# Designing a minibinder for ribosomal-protein-alanine N-acetyltransferase

The target was bacterial ribosomal-protein-alanine N-acetyltransferase: MPATRPILNHSTCECQMQRSPNLRAMQAVDLERVCEIEKVSFKAPWSKQMIKELCGLENAVCLVLDVDDVVQGYASARVESDEIPILHVVNLAVDSGVRRSGYGKMLLRKILERGRDAGCEWAYLEVRTTNLAAVRLYRKAGFKIFRKRSHYYEAGSDAYEMGASIEESFKSLARRECP

The starting binder was: DPFERFKKYFKKFKKVSKETVDKLIKDTEKLLKEVEKESKNGDLQMRLLLFMTQYILESTIYIKKEVFEN

The two are predicted to dock like this:
Amino acid sequence: MPATRPILNHSTCECQMQRSPNLRAMQAVDLERVCEIEKVSFKAPWSKQMIKELCGLENAVCLVLDVDDVVQGYASARVESDEIPILHVVNLAVDSGVRRSGYGKMLLRKILERGRDAGCEWAYLEVRTTNLAAVRLYRKAGFKIFRKRSHYYEAGSDAYEMGASIEESFKSLARRECP
Amino acid sequence: DPFERFKKYFKKFKKVSKETVDKLIKDTEKLLKEVEKESKNGDLQMRLLLFMTQYILESTIYIKKEVFEN
């Protein structure tokens, strides 16, 4: 039963973090691991039941980023179909142990692709003003802050409302990749 | 209906040209002023309409200045 894995030096581990992860639909078996990432990532984490209910909606898109059979990140969104269909990105998080691997960008690109395929040309989200890493990711992906909400989160934390044209976001994400 | 006007102007934005850019800016500015008034007490959809209208106006002005006039 015990799997013998070679001990890798620091440089080799960094290179292996750039392997092609599997971006796939979230399944029921993923929920426990998604909840673990959620609890570490947010002060008011969603419960397993809340995630299950969101991802069971017909208008929801829920993805996981799977690396060697371990979920290392997730994203969720809803297609909100009122006057203009728009993709509401609800959650996006990457496990703290694999930050700086480009996984957040991969999840963001994929969730936007799913929104476009569902007929959305626009996306929006909320993010804590103090989550500088996420704000930078969204700005680099072509999202613009259009409103600041006071006391939006628990403990009185402020939020940015940010939005983007999905097509312009794809252009921004493409320009940031090396040839 | 401001949503229908936005949908019309967004279609024109996606096809904007040197010949259409000035009219699109003018039309979008007029819509923006209406949406700004309504969004003060508006729901989420009105606030998103404000954002989207601002976005295409700013993008169209950028295209005029940096693409068509350069």

All structures and binding outcomes described here were computed, not measured.

## The hydrophobic faces of helices 1 and 3

Step 1 made two substitutions in the binder's helix 3, L48E and I56M. L48 had rested against the target's I86 and Y124, and I56 against its W122. The pair was predicted to bind far worse, so the starting design remained the baseline, the best design so far. No reliable bound structure emerged. Burying a charged glutamate among nonpolar side chains was a likely cost, though I56M may have contributed.

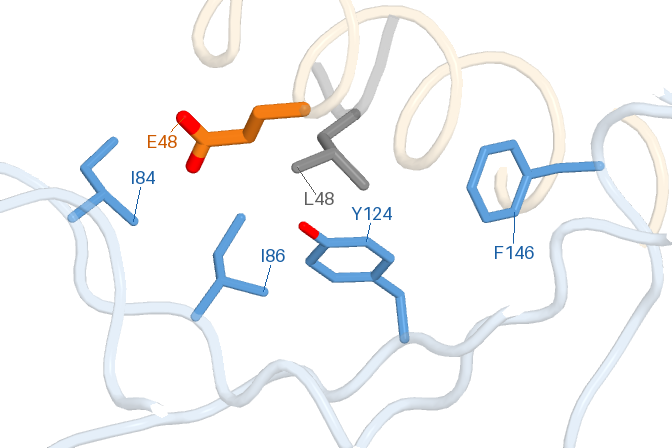
L48E, with the old side chain in gray, the new one in orange, and target residues I84, I86, Y124 and F146 in blue. These views use one predicted model apiece and draw its polar contacts as dashes; the text follows the consensus of the predictions, so the two can differ.

Step 2 combined F3Y in helix 1 with M52F in helix 3. F3 had touched the target's E83 and I84, while M52 lay against its I84 and W122. The calculation strongly disfavored the variant and could not place it with confidence. A rigid ring may have fitted poorly where flexible methionine had been.

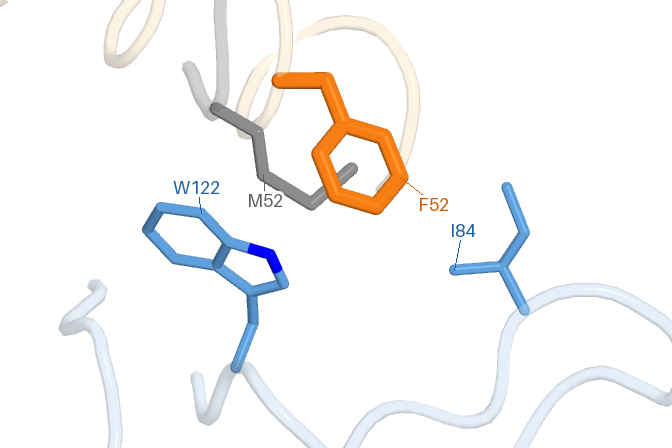
M52F beside target residues I84 and W122.

In step 3, F3Y was paired with F10L, changing the helix 1 rings that met the target's E83 and I84 (F3) and its E121 and W122 (F10). Predicted binding was reduced. The binder's placement was uncertain, leaving it open whether the added hydroxyl or the lost ring mattered more.

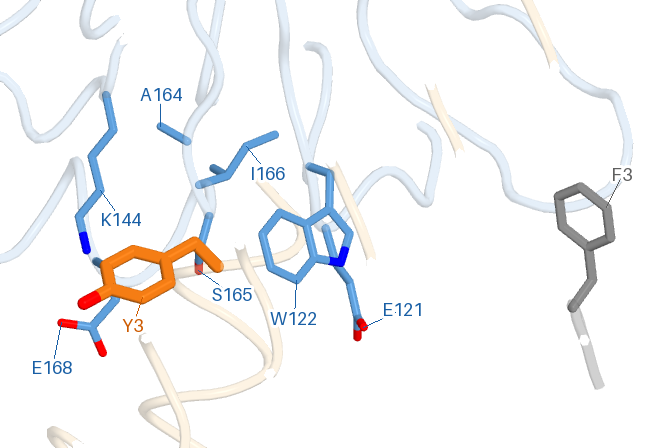
F3Y, overlaid on the baseline pose, in a view that includes target residues E121, W122 and E168.

Step 4 tried F10Y and F51H. F10 had contacted the target's E121 and W122, and F51, on helix 3, had covered a strand surface formed by target W122, F146, G163 and A164. These substitutions were predicted to diminish binding greatly, and gave no dependable pose. Both made a ring more polar, which probably suited this largely nonpolar surface poorly.

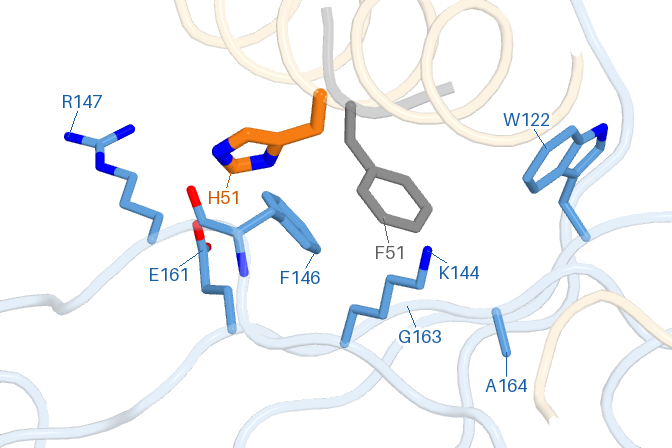
F51H, overlaid on the baseline pose, with target residues including W122, F146, G163 and A164.

## The start of helix 3 and its loop

Step 5 introduced D43S and R47Q. The binder's loop residue D43 had made no lasting contact with the target. R47, on helix 3, had leaned on the target's R147, bringing its positive charge close to both that arginine and target R149. Predicted binding was greatly improved, and this design became the baseline.

Q47 kept the contact with target R147 and also reached F146, while S43 still had no steady partner. Nearby, the binder's G42 gained a backbone hydrogen bond to target R147 and its L44 gained contact with target F146, although its Q45 lost contact with target D82. Neutral glutamine plausibly relieved the repulsion between arginines while remaining long enough to lie along the surface. Serine may also have helped the loop settle, and the two effects were not separated.

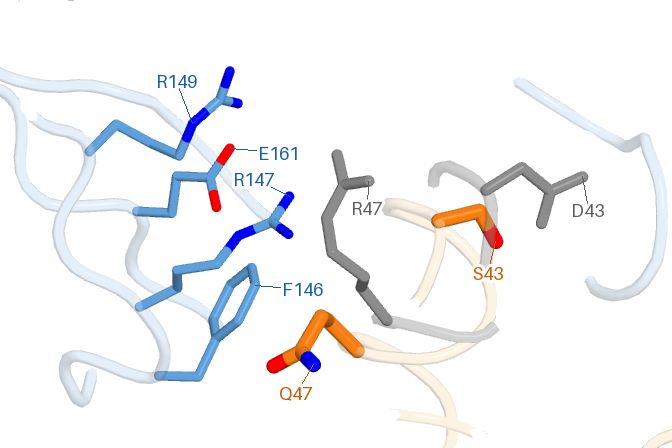
R47Q and D43S with target residues F146, R147, R149 and E161.

## Around the target's I84, I86 and W122

Step 6 made F6W and K7R in helix 1. F6 had sat against the target's I84 and W122, while K7 hydrogen-bonded to the backbone of target E83 and touched I84. The result was predicted to bind much worse than the new baseline, and its position on the target was unresolved. Tryptophan may have been too bulky, or arginine may have failed to reproduce the lysine's hydrogen bond.

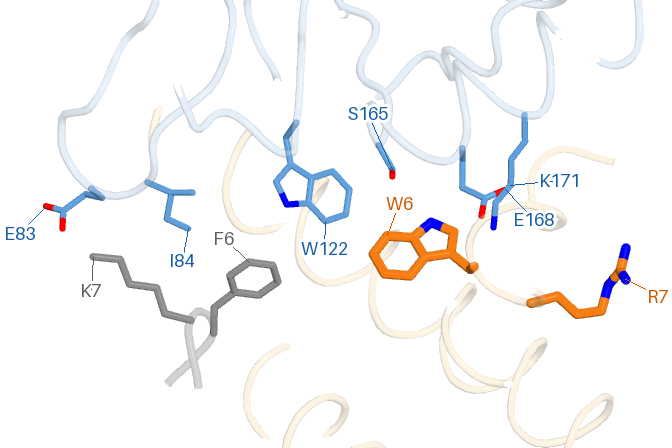
K7R and F6W, overlaid on the baseline pose, with target residues including E83, I84 and W122.

Step 7 altered charge through K14E and M52R. K14, on helix 1, had formed a salt bridge with the target's E121, and M52 had nestled among its I84, I86 and W122. Predicted binding fell sharply. There was no trustworthy complex to inspect, but chemistry suggested two problems: an acid facing another acid, and a charge pushed into a hydrophobic patch.

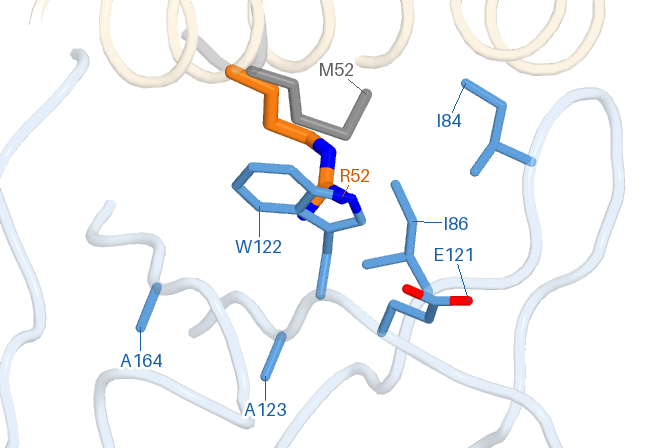
M52R, overlaid on the baseline pose, with target residues including I84, I86 and W122.

In step 8, F3L replaced the ring lying on the target's E83 and I84, and L48Y replaced the leucine touching its I86, Y124 and F146. The pair was heavily disfavored by the calculation. The binder adopted a different pose, with L3 making no stable contact and Y48 meeting the target's I84 and W122 instead. Tyrosine may have been too large for the original site, while the smaller L3 may have loosened the hold of helix 1.

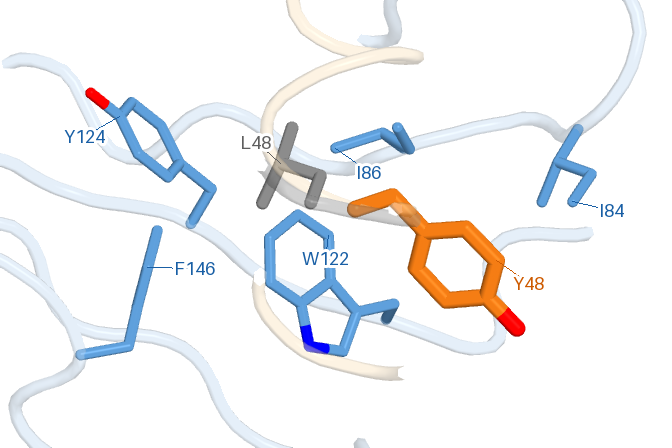
L48Y with target residues I84, I86, W122, Y124 and F146.

Step 9 combined G42A with M52F. The backbone of G42 had hydrogen-bonded to the target's R147, and M52 had contacted its I84, I86 and W122. This variant was predicted to bind far worse and found no convincing placement. Glycine allows loop conformations that alanine resists, which could have mattered here, although M52F had also been part of the large loss in step 2.

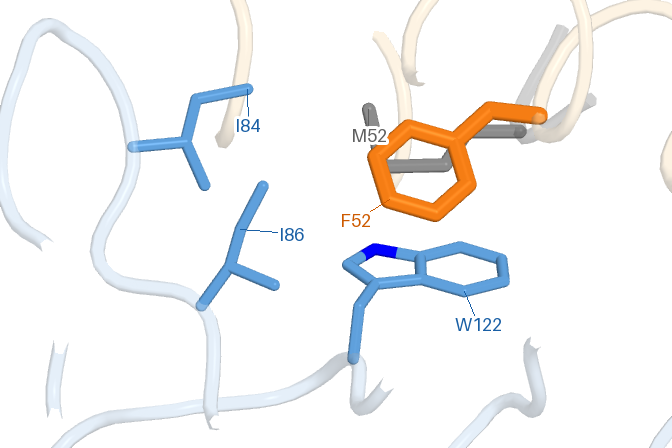
M52F among target residues I84, I86 and W122.

Step 10 brought L48Q and Y55F to helix 3. L48 had met the target's I86, Y124 and F146, and Y55 had lain along its W122, S165 and E168. Predicted binding was greatly reduced, with no clear bound arrangement. Glutamine, like glutamate earlier, put a polar group at position 48, suggesting that even an uncharged one was unwelcome. The lost tyrosine hydroxyl could also have counted.

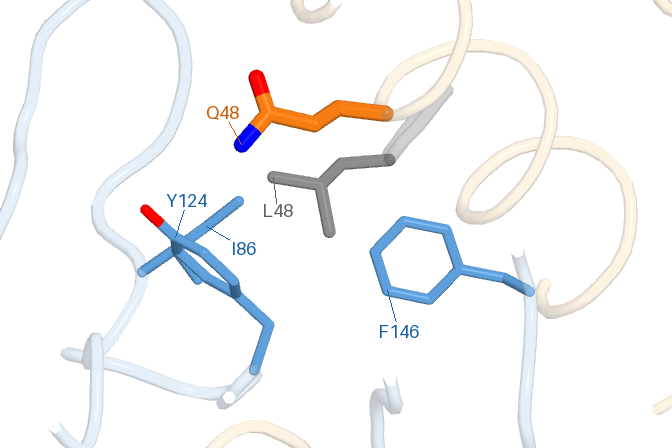
L48Q, overlaid on the baseline pose, with target residues I86, Y124 and F146.

For step 11, the substitutions were K14N, at the salt bridge to the target's E121, and M52V, at the contact with its I84, I86 and W122. Together they were predicted to diminish binding severely. The complex could not be modelled reliably, but asparagine lacked the charge for a salt bridge, and valine probably lacked methionine's reach.

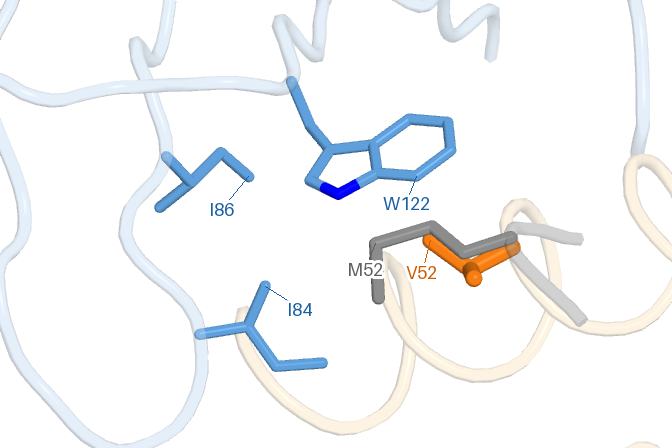
M52V beside target residues I84, I86 and W122.

Step 12 paired F3Y with M52G. F3 had covered the target's E83 and I84, and M52 had bridged its I84, I86 and W122. The calculation strongly disfavored this combination and left the pose undetermined. Glycine removed the side chain altogether and tends to destabilize helices, so it offered a likely explanation alongside any cost of F3Y.

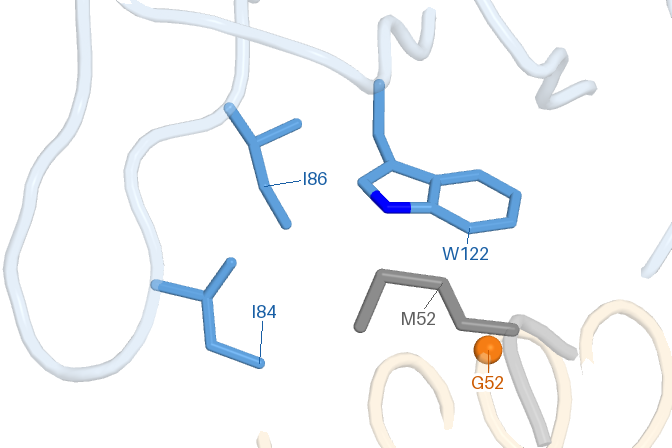
M52G, overlaid on the baseline pose, with target residues I84, I86 and W122.

## Along the two binding helices

Step 13 made F6N and F10M, one helical turn apart. Both phenylalanines had touched the target's W122, with F6 also reaching its I84 and F10 its E121. The variant was predicted to bind much worse, and no well-defined complex formed in the model. Small, polar asparagine seemed a poor replacement for a ring between two hydrophobic residues, though this step could not apportion the loss.

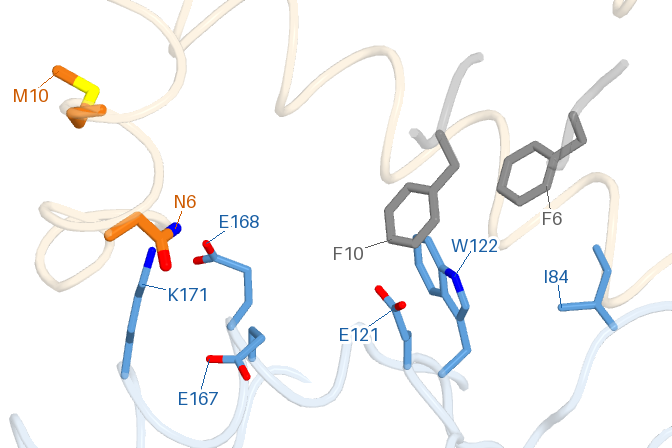
F6N and F10M, overlaid on the baseline pose, with target residues including I84, E121 and W122.

Step 14 tested K7W with I56L. K7 had hydrogen-bonded to the backbone of the target's E83 and touched its I84, while I56 had met its W122. Predicted binding dropped steeply. W7 lay against target I84 and E121 without the hydrogen bond, and L56 had no persistent target contact. The new aromatic surface apparently did not make up for what was lost.

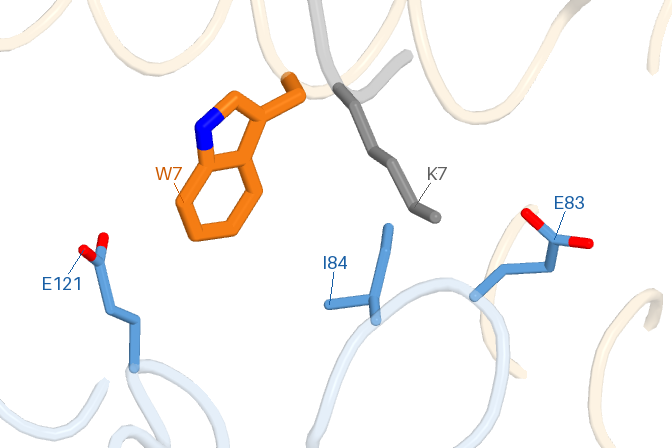
K7W with target residues E83, I84 and E121.

In step 15, L44V and L48V changed two leucines that had shared the target's Y124 and F146, with L48 also touching its I86. The pair was strongly disfavored by the calculation, which gave no credible pose. Valine is hydrophobic too, but it is shorter and less suited to helices, so reach or helix stability may have suffered.

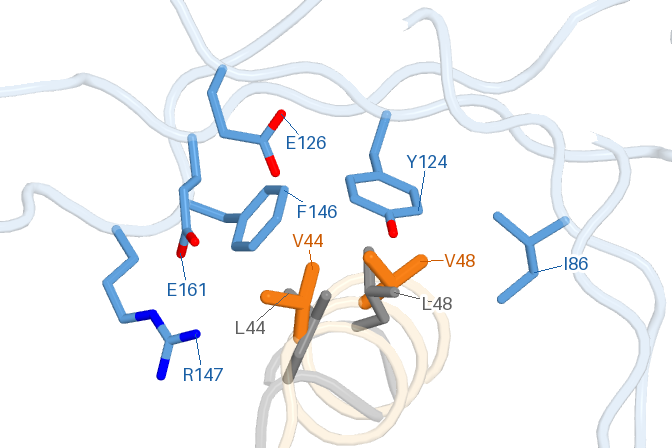
L48V and L44V with target residues including I86, Y124 and F146.

Step 16 combined F6L and F51A. F6 had contacted the target's I84 and W122, and F51 had spread across its W122, K144, F146, G163 and A164. These changes were predicted to diminish binding greatly. The placement was again uncertain, but alanine probably left much of the strand surface uncovered, and leucine may have filled the space at position 6 less well.

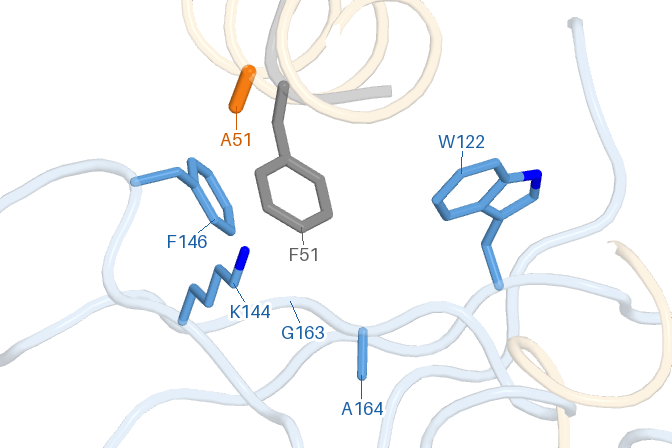
F51A, overlaid on the baseline pose, with target residues W122, K144, F146, G163 and A164.

Step 17 put F10M together with I56V. F10 had rested on the target's E121 and W122, and I56 on the same tryptophan. The pair was predicted to boost binding, and both substitutions joined the baseline. M10 stayed against target W122 but no longer touched E121, while V56 only grazed W122.

The contacts did not explain the gain, though a flexible methionine and a smaller valine may have eased the fit around the tryptophan. Because F10M was accommodated here, F6N became the likelier cause of the loss in step 13.

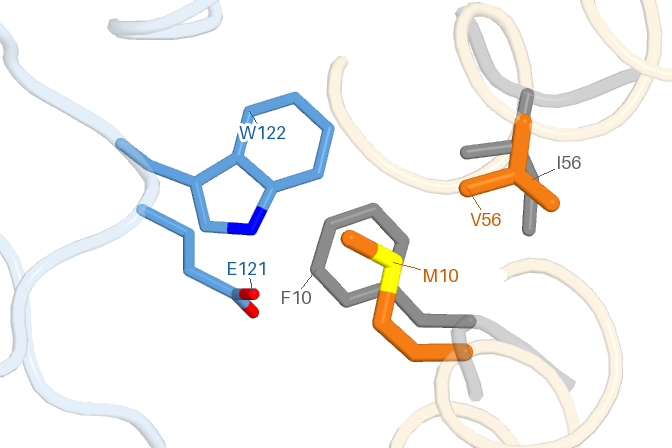
F10M and I56V with target residues E121 and W122.

Step 18 made F3R and M10H. In the baseline, F3 had lain against the target's E83 and I84, and M10 against its W122. Predicted binding was much reduced, and the binder had no reliable position. Arginine might have paired with the acidic E83 of the target, but losing nonpolar contact at both positions probably outweighed any such attraction.

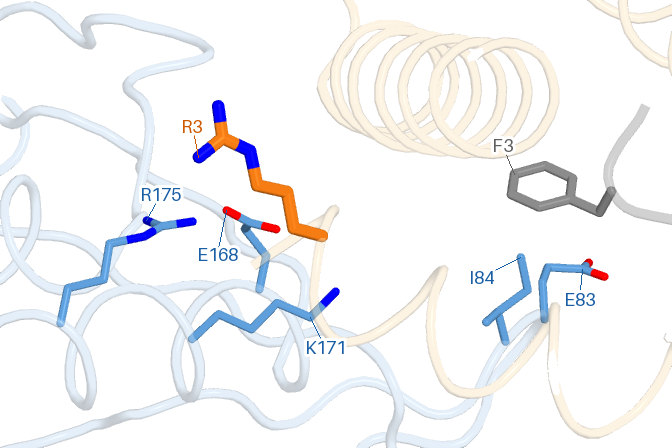
F3R, overlaid on the baseline pose, with target residues including E83 and I84.

## The whole interface

The best design overall came from step 17. It carried F10M, D43S, R47Q and I56V, had a confidently modelled interface, and was predicted to bind far better than the starting binder.

Its sequence was: DPFERFKKYMKKFKKVSKETVDKLIKDTEKLLKEVEKESKNGSLQMQLLLFMTQYVLESTIYIKKEVFEN

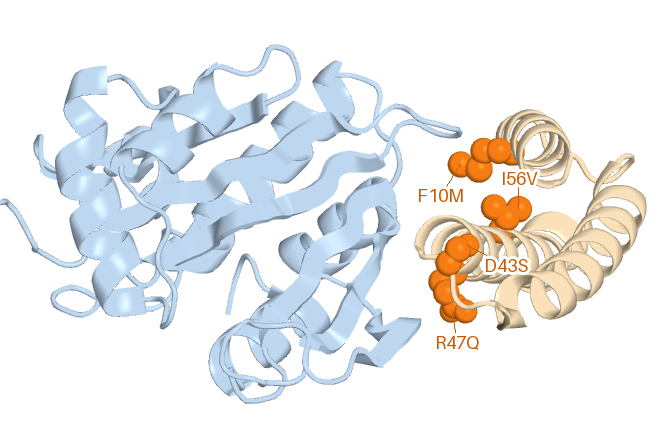
The final complex, with the target in pale blue, the binder in pale orange, and side chains that differ from the start as orange spheres.

The predictions favored a hydrophobic binder face fitted around the target's W122 and extending over its I84, I86, Y124 and F146. On helix 1, that meant phenylalanines at positions 3 and 6 and methionine at 10. On helix 3, it meant leucines at 44 and 48, a broad phenylalanine ring at 51, a long, flexible methionine at 52 and tyrosine at 55. A small valine sufficed at 56 alongside M10. Since substitutions came in pairs, these individual preferences remained inferences.

Around that face, the predictions favored keeping the binder's K7 for its hydrogen bond to the target's E83 backbone, K14 for its salt bridge to target E121, and G42 for its backbone hydrogen bond to target R147. The largest predicted gain came with neutral glutamine at 47, together with serine at 43. The calculations argued against a positive charge facing the target's R147 and R149, against polar or charged side chains in the hydrophobic center, and against either enlarging or trimming the binder's residues at 6, 48 and 52.